Questions on a nanobody and an arginine-rich target

One arginine, set in a helix with several others nearby, gives this site its character: a strongly positive surface that a binder must answer. The target is a DUF4157 domain-containing protein from Actinomycetota, and the binder is a nanobody. Every structure and every outcome below is a computed prediction; nothing here was measured.

Target sequence: MATARLSSAPPAVRLRHVLNWINVSTPLGLAVARAGGARRRPGPMLLTLAEGYRWPFPTGGAFTVGDVVITRSTIRRLRQRHPRVLRHEEIHSRQWAYCLGLPFLPLYGLAMTWSWVRTGDRAARCFFERQAGLADGGYRDVPPRSWGSQAPRAVRP
Starting nanobody sequence: QVQLQESGGGLEQAGDSLRLSCAASGLDDYTNAMGWFRQAPGKEREFVAYIDNLEGDIYYTNSVKGRFTISRDNAKNTVYLQMNSLKPEDTAVYYCARSYYADYGTKPSGYNYWGQGTQVTVSS

Modelled complex:
């Protein structure tokens, strides 16, 4: 089953899957889902879907650790509100893989802090969230804090 | 590798019924959608129907609603398209398709595996 499933998957999906096991992010995601009481099932693109997560943190509709997409509600409900949410979370799974697992967390934190400084919104200018598609994840595109009406005081716009 | 084989096409008269089958070889635990597309001569491939593998939700293009029914048999790894009340405008090559994408949708670009197609011809 698992071997046949892996060998049938597209090469890029296989690579992401292997990398997230090697870098321990998928085992971590499975542990987090289990600790939160979530029920797990197979998802598209070799993702694991974990539904019914009971802890209030992290906040938001869903979050991804390695190949594991975790939500406090159901994937059906998330897809009804945001039809492309699984695409968004799959891109986060690739970010875990390409940032070699746990290093992704501080990189994400830096990007979130940058977004907060620029806009007051932790997601709108976060590189990782913009790469995953803000609207697909239920975020708004908040512009940078504007000094534009008084921009003549600034050297550049 | 997922390989798809359509069957059941043929020549029918308007008002008749026809059932298409699409058998897949290979494991599809990660397949997110199974669907049917059709291509009439000189036209682009157009969406007909899909069935979502995660939730079982079904969606049809407007021109076939109420006439066509998509279904699946997971034990045989087969998807079906029951076509009732056939019209001459249903004449096309019908392709089955499968997607592992999370956002497959109704466009051909959202699907990864395709059958070779089966001709359906409806005379008036």
């Amino acid at each position: 089953m698992a071997t046949a499933r892996l060998s049938s998957a597209p090469p890029a999906v296989r690579l992401r899957h292997v990398l997230n096991w090697i870098n321990v992010s998928t085992p971590l995601g499975l542990a987090v889902a289990r600790a939160g009481g979530a029920r797990r099932r197979p998802g598209p693109m070799l993702l694991t879907l974990a539904e019914g997560y009971r802890w209030p943190f992290p906040t938001g509709g869903a979050f991804t650790v390695g190949d594991v997409v975790i939500t406090r509600s159901t994937i059906r409900r998330l897809r009804q509100r945001h039809p492309r949410v699984l695409r968004h979370e799959e891109i986060h799974s690739r970010q875990w893989a390409y940032c070699l697992g746990l290093p992704f967390l501080p990189l994400y934190g830096l990007a979130m802090t940058w977004s907060w400084v620029r806009t007051g919104d932790r997601a709108a200018r976060c590189f990782f969230e913009r790469q995953a598609g803000l609207a697909d994840g239920g975020y708004r595109d908040v512009p940078p804090r504007s000094w534009g009406s008084q921009a003549p005081r600034a050297v550049r716009p | 590798q997922v390989q798809l084989q359509e069957s059941g096409g043929g020549l029918e008269q308007a008002g008749d019924s026809l059932r298409l089958s699409c058998a897949a070889s290979g494991l599809d635990d990660y397949t997110n959608a199974m669907g049917w597309f059709r291509q009439a001569p000189g036209k682009e491939r157009e969406f007909v129907a899909y069935i979502d593998n995660l939730e079982g939700d079904i969606y049809y293009t407007n021109s076939v609603k109420g006439r066509f029914t998509i279904s699946r048999d997971n034990a045989k790894n087969t998807v079906y398209l029951q076509m009732n009340s056939l019209k001459p405008e249903d004449t096309a090559v019908y392709y089955c398709a499968r997607s592992y994408y999370a956002d497959y949708g109704t466009k051909p670009s959202g699907y990864n595996y395709w059958g070779q197609g089966t001709q359906v011809t409806v005379s008036s």

Residues are numbered sequentially along each chain. The arginine is the target's R79. In the starting model, the binder's D52 forms a salt bridge with it, while E55 and D57 pair with R76, and E55 also with R41. L54 rests on P44, L49 and R79. In CDR3, D103 pairs with R84 and R87, and Y101 sits against M45. Each variant below is compared with the template, the best design so far.

1. Q: E55 lies in CDR2. What does E55S do to the predicted strength of the complex?
A: Weakens it, by a large margin. In the template, E55 forms salt bridges with the target's R41 and R76, and the variant gives no trustworthy placement. Serine is short and uncharged, so it probably cannot replace those charge pairs. The template stays as it was.

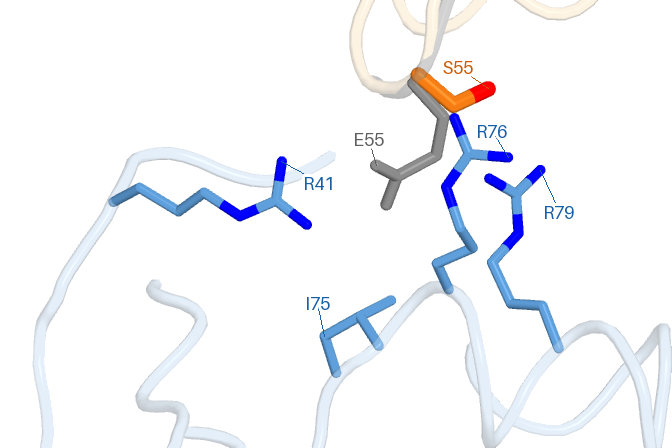
E55S laid onto the earlier design's pose, near target residues R41, R76 and R79, with the old side chain gray, the new one orange and the target blue. In every panel, a dashed line is a polar contact in that particular model; a bond that most other predictions lack is treated as absent in the text.

2. Q: L27I and D29I change CDR1, L54V changes CDR2 and A102W changes CDR3. With all four, is predicted binding tightened or loosened?
A: Loosened, by the look of it. Before the edits, D29 lies against the target's R5, L54 against P44, L49 and R79, and A102 against L86. The variant's interface is not modelled with confidence. Losing D29's negative charge beside R5 may contribute, but the four edits cannot be separated. None is kept.

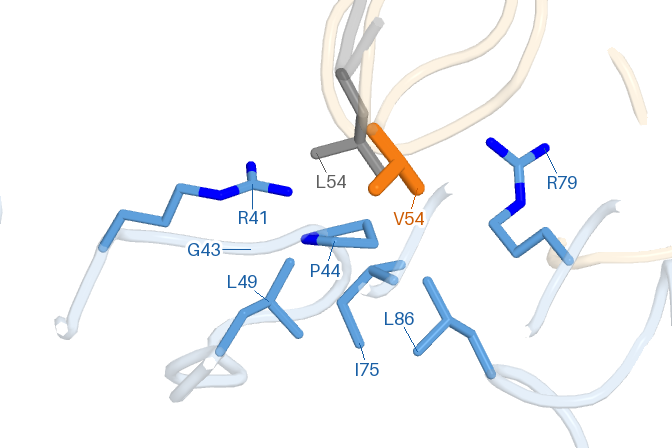
L54V, with target residues P44, L49 and R79 among those drawn.

3. Q: T31I sits in CDR1; A102G, G110D and N112D sit in CDR3. Does L27I/D29I/L54V/A102W's successor, T31I/A102G/G110D/N112D, bring about stronger predicted binding than the template?
A: No; predicted binding roughly matches the template's. D110 and D112 gain salt bridges with the target's R84 and R87, yet the binder shifts, A102 gives up its packing on L86, and Y30 loses L46. The new charge pairs may simply be offset by these changes. The template is unchanged.

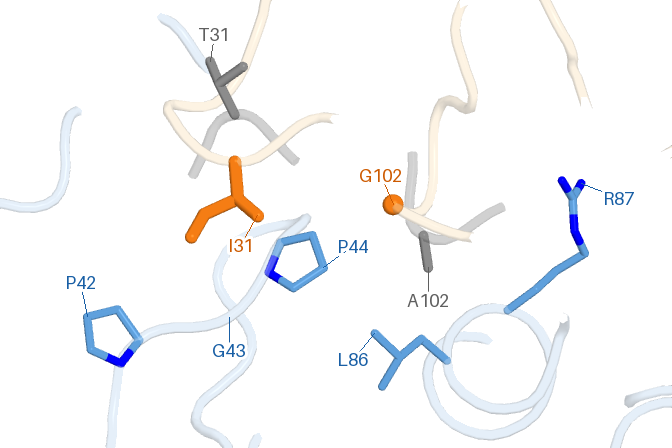
A102G and T31I, with target residues P42, G43, P44, L86 and R87.

4. Q: D28T is in CDR1, and S99N, Y100L and G110N are in CDR3. Does the set favour predicted binding or disfavour it?
A: Favours it. Y100 has a backbone-to-backbone hydrogen bond with the target's M45; L100 instead packs its side chain there. Y101 now also reaches R87, and Y104 reaches R79. Leucine's nonpolar side chain plausibly suits methionine, though no single edit can claim the gain. All four are carried forward into the template.

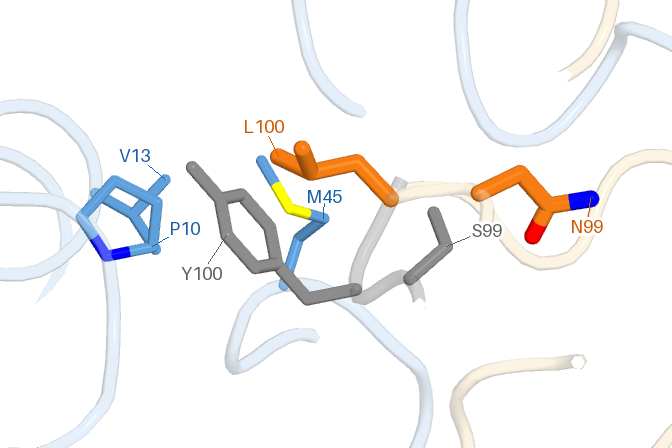
Y100L and S99N, with target residues P10, V13 and M45.

5. Q: T31I is in CDR1, L54F and I58T are in CDR2, and L100Y restores the original CDR3 tyrosine. After these edits, how well is the binder predicted to bind?
A: Probably less well than before. T31's side chain had a hydrogen bond to the backbone of the target's G43, which isoleucine's side chain cannot make. F54 still packs on P44 and L49 but loses R79 and the backbone hydrogen bond to R41. Y100 packs on P10 and M45, so contact there survives. The blame cannot be divided, and the template stays.

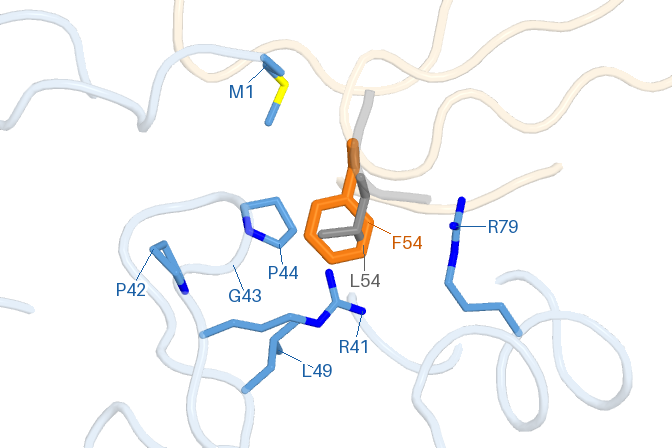
L54F, with target residues R41, G43, P44, L49 and R79 among those drawn.

6. Q: L54 is the CDR2 leucine. Is L54Q a gain-of-affinity substitution, as predicted?
A: No, it reduces predicted affinity, and severely. L54 packs on the target's R41, P44, L49 and R79, and its backbone bonds to R41. With glutamine the complex is no longer placed reliably. A polar side chain is probably a poor match for the nonpolar P44 and L49. The edit is dropped.

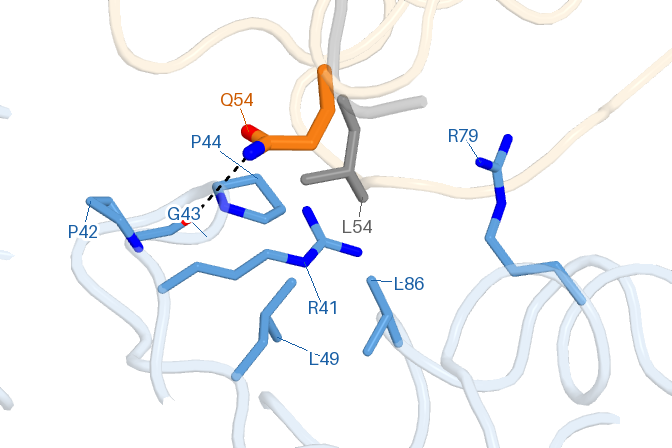
L54Q, with target residues R41, P44, L49 and R79 among those drawn.

7. Q: D29E and N32R alter CDR1; Y50F and D57Q alter CDR2. What does the combination do to the predicted strength of the complex?
A: Weakens it greatly. D29 and D57 hold salt bridges with the target's R5 and R76, while N32 and Y50 make only slight contact with P44 and R79. No dependable interface emerges afterwards. D57Q removes a negative charge and N32R adds a positive one, both likely unhelpful against so many arginines, but the edits' shares are unknown. The template stands.

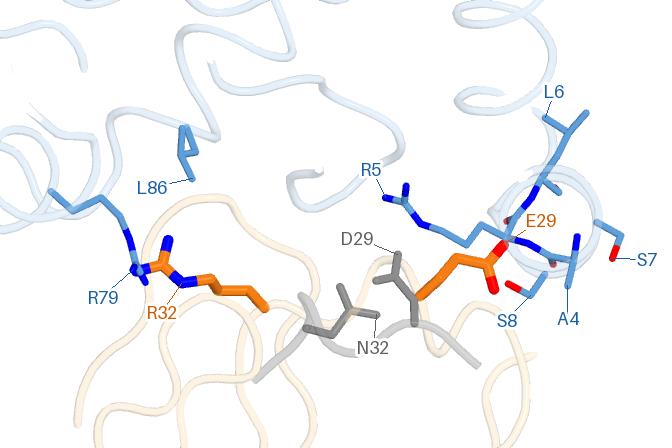
D29E and N32R laid onto the earlier design's pose, with target residues A4, R5, S7 and S8 among those drawn.

8. Q: Y101 is an aromatic residue in CDR3. With Y101R, is predicted binding tightened or loosened?
A: Loosened, and by a wide margin. Y101 packs on the target's M45, R87 and E90; with arginine, the model finds no convincing arrangement. The edit gives up an aromatic surface and brings a positive charge towards R87, which probably outweighs any attraction to E90. Y101 remains in the template.

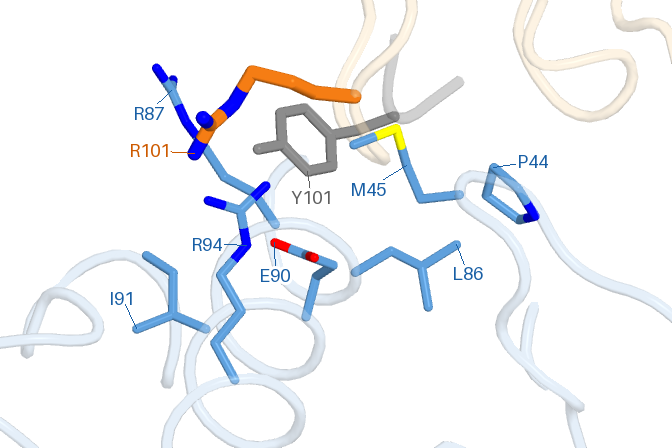
Y101R laid onto the earlier design's pose, with target residues M45, R87, E90 and R94 among those drawn.

9. Q: E55D shortens the acidic side chain in CDR2. Does it bring about stronger predicted binding than the template?
A: Yes, much stronger predicted binding results. E55 pairs with the target's R41, R76 and R79; D55 keeps the salt bridges with R41 and R79 and still packs on R76. Elsewhere, Y50 gains a hydrogen bond to R79 and L27 packs on S7. The retained negative charge fits the site, but these contacts do not fully explain so large a gain. D55 joins the template.

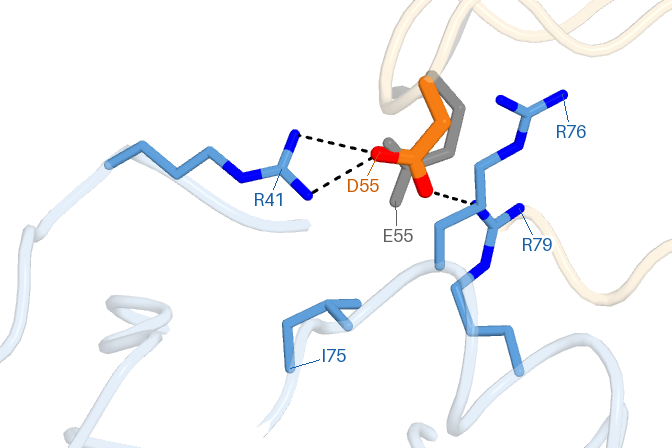
E55D, with target residues R41, I75, R76 and R79.

10. Q: K107 sits in CDR3 without touching the target. Does K107S favour predicted binding or disfavour it?
A: Favours it. S107 makes no contact either, so the direct contacts do not explain the result. Nearby, Y104 gains a backbone-to-backbone hydrogen bond with the target's P83, and N110 one to R84. Removing a positive charge may also ease repulsion from the arginine-rich surface. S107 is carried forward.

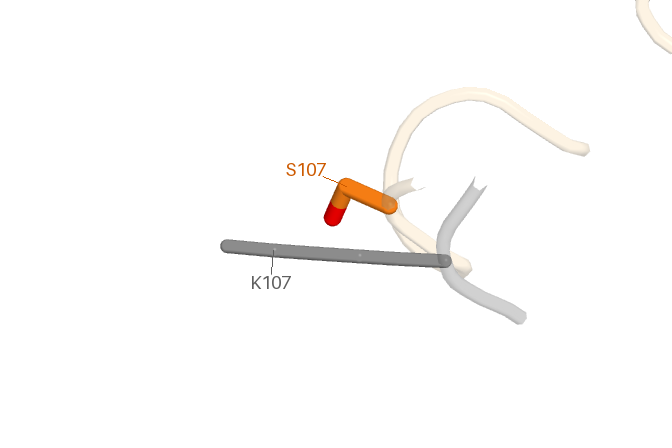
K107S, with no target residue close enough to be drawn.

11. Q: L27 is a CDR1 leucine. After L27I, how well is the binder predicted to bind?
A: Probably less well than before. L27 packs on the target's A4, whereas I27 has no lasting contact, and L54 also loses its packing on L49. Both side chains are nonpolar, so the difference is probably one of shape rather than polarity. L27 stays in the template.

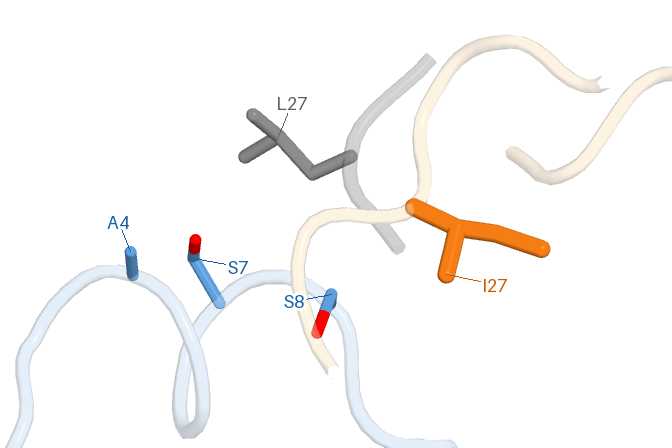
L27I, with target residues A4, S7 and S8.

12. Q: D55E returns the longer acid to CDR2. Is it a gain-of-affinity substitution, as predicted?
A: No, it reduces predicted affinity. E55 pairs with the target's R41 and R76 and adds hydrogen bonds with R76, but the salt bridge with R79 goes. Its charge also comes close to the target's E51, so repulsion between the two acids may offset the extra bonding. D55 is retained.

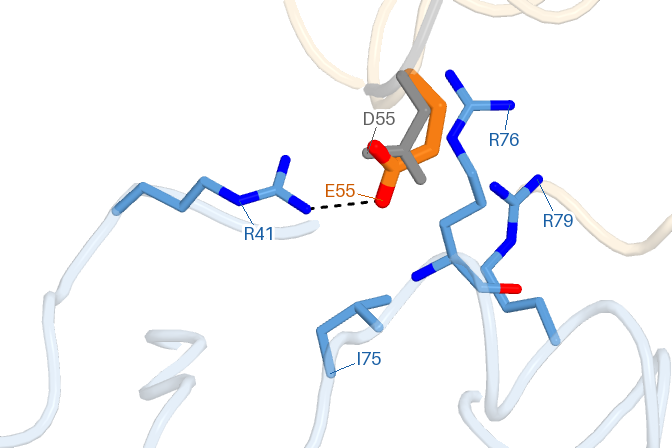
D55E, with target residues R41, I75, R76 and R79.

13. Q: D29 is an acidic CDR1 residue. What does D29Y do to the predicted strength of the complex?
A: Weakens it. D29 packs on the target's R5 and forms a salt bridge with it; Y29 has no steady contact, and L54 loses L49 as well. Tyrosine is neutral, so it cannot replace the charge pair, a likely reason for the loss. The template keeps D29.

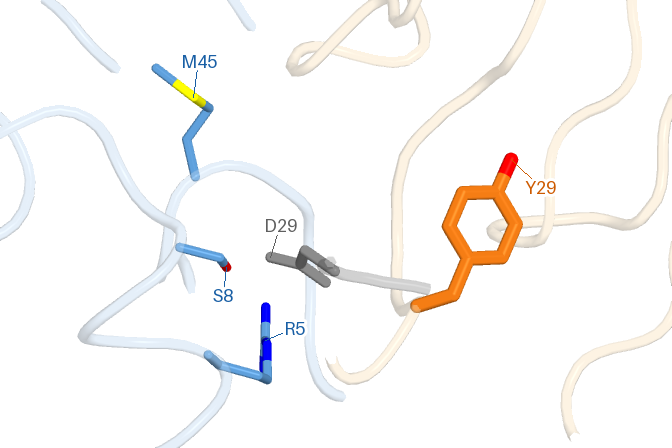
D29Y, with target residues R5, S8 and M45.

14. Q: Y104 lies in CDR3. With Y104R, is predicted binding tightened or loosened?
A: Seemingly neither. R104 keeps its packing on the target's R79 and P83 and the backbone-to-backbone bond with P83, though it loses Q80 and brings like charge near R79. The surviving contacts may compensate for that repulsion. With no clear gain, the template keeps Y104.

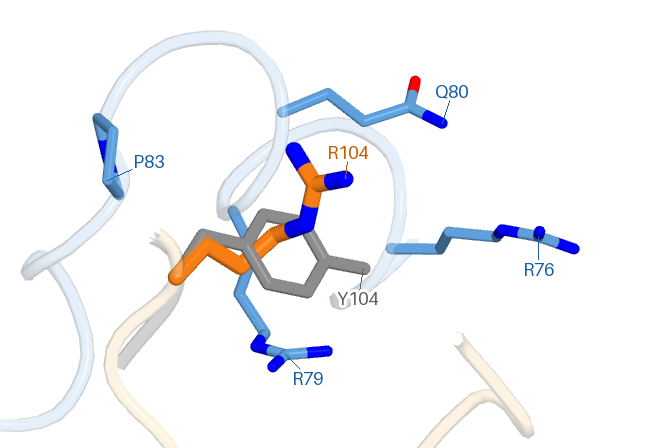
Y104R, with target residues R76, R79, Q80 and P83.

15. Q: T31S is in CDR1, D52Q and L54R are in CDR2, and Y104A is in CDR3. Do they bring about stronger predicted binding than the template?
A: No, predicted binding weakens drastically. The template has D52 paired with the target's R79, L54 on P44 and L49, T31 on P42, G43 and P44, and Y104 on R79, Q80 and P83. None of this is recovered in a confident model. D52Q removes a negative charge while L54R adds a positive one, a plausible handicap here, though the edits remain entangled. All are rejected.

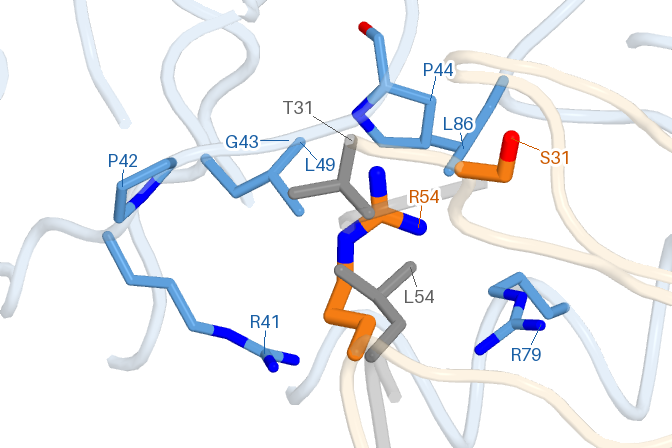
L54R and T31S laid onto the earlier design's pose, with target residues R41, P42, G43, P44 and R79 among those drawn.

16. Q: D29E and Y30I change CDR1; D103Y and N110K change CDR3. Does the set favour predicted binding or disfavour it?
A: Disfavours it strongly. E29 only grazes the target's R5, I30 makes no steady contact, and K110 loses the hydrogen bond to R84. Y103 packs on P83, R84 and R87 but cannot keep the salt bridge with R87. Less negative and more positive charge probably hurts, but no one edit can be singled out. The template is unchanged.

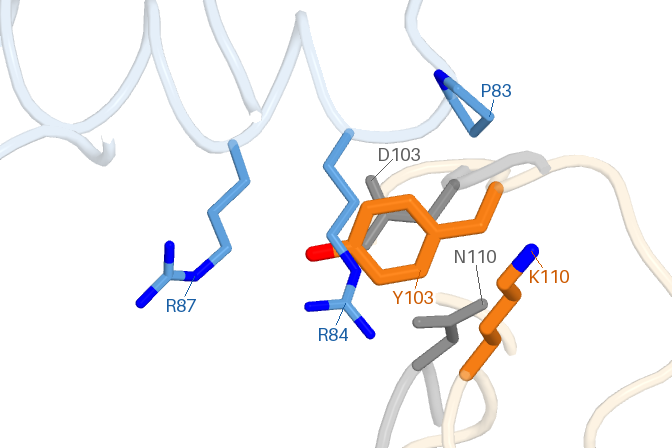
D103Y and N110K, with target residues P83, R84 and R87.

The best design overall is therefore the template after K107S. It differs from the start by D28T, E55D, S99N, Y100L, K107S and G110N, and its predicted binding is far better.

Final nanobody sequence: QVQLQESGGGLEQAGDSLRLSCAASGLTDYTNAMGWFRQAPGKEREFVAYIDNLDGDIYYTNSVKGRFTISRDNAKNTVYLQMNSLKPEDTAVYYCARNLYADYGTSPSNYNYWGQGTQVTVSS

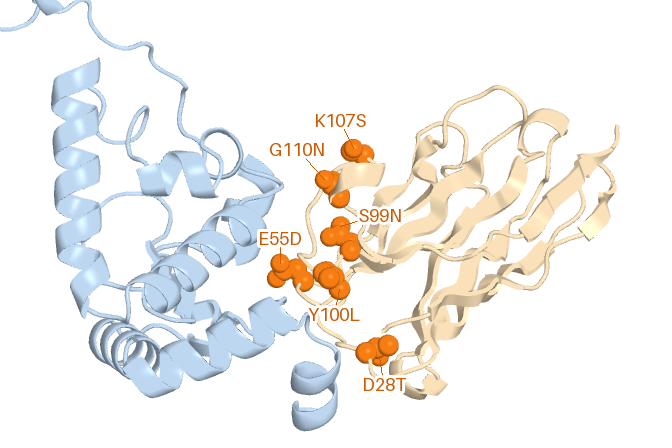
The whole final complex, with the target pale blue, the binder pale orange and the side chains that differ from the start shown as orange spheres.

Q: What does this target want from a binder?
A: The predictions favour negative charge placed against its arginines. At position 55 an acid is needed, and aspartate does better than glutamate, while serine fails. D29 pairs with R5, and tyrosine is a poor substitute. D52, D57 and D103 pair with R79, R76 and R87 respectively; they look worth keeping, though each was changed only alongside other residues.

Between the charges, the predictions favour well-fitted nonpolar and aromatic side chains. Leucine at 54 suits P44 and L49: glutamine is clearly unfavourable, while valine, phenylalanine and arginine appeared only in losing combinations. Leucine at 27 is preferred to isoleucine. Tyrosine at 101 covers M45 and R87, and arginine is a poor replacement. Leucine at 100 belongs to a favourable set, so its own contribution is uncertain.

Be wary of added positive charge, but judge it by position: arginine is costly at 101 and tolerated at 104, and losing the lysine at 107 helps. Finally, a new salt bridge is no guarantee of stronger predicted binding, since the gains at 110 and 112 came with a shifted pose and no overall improvement.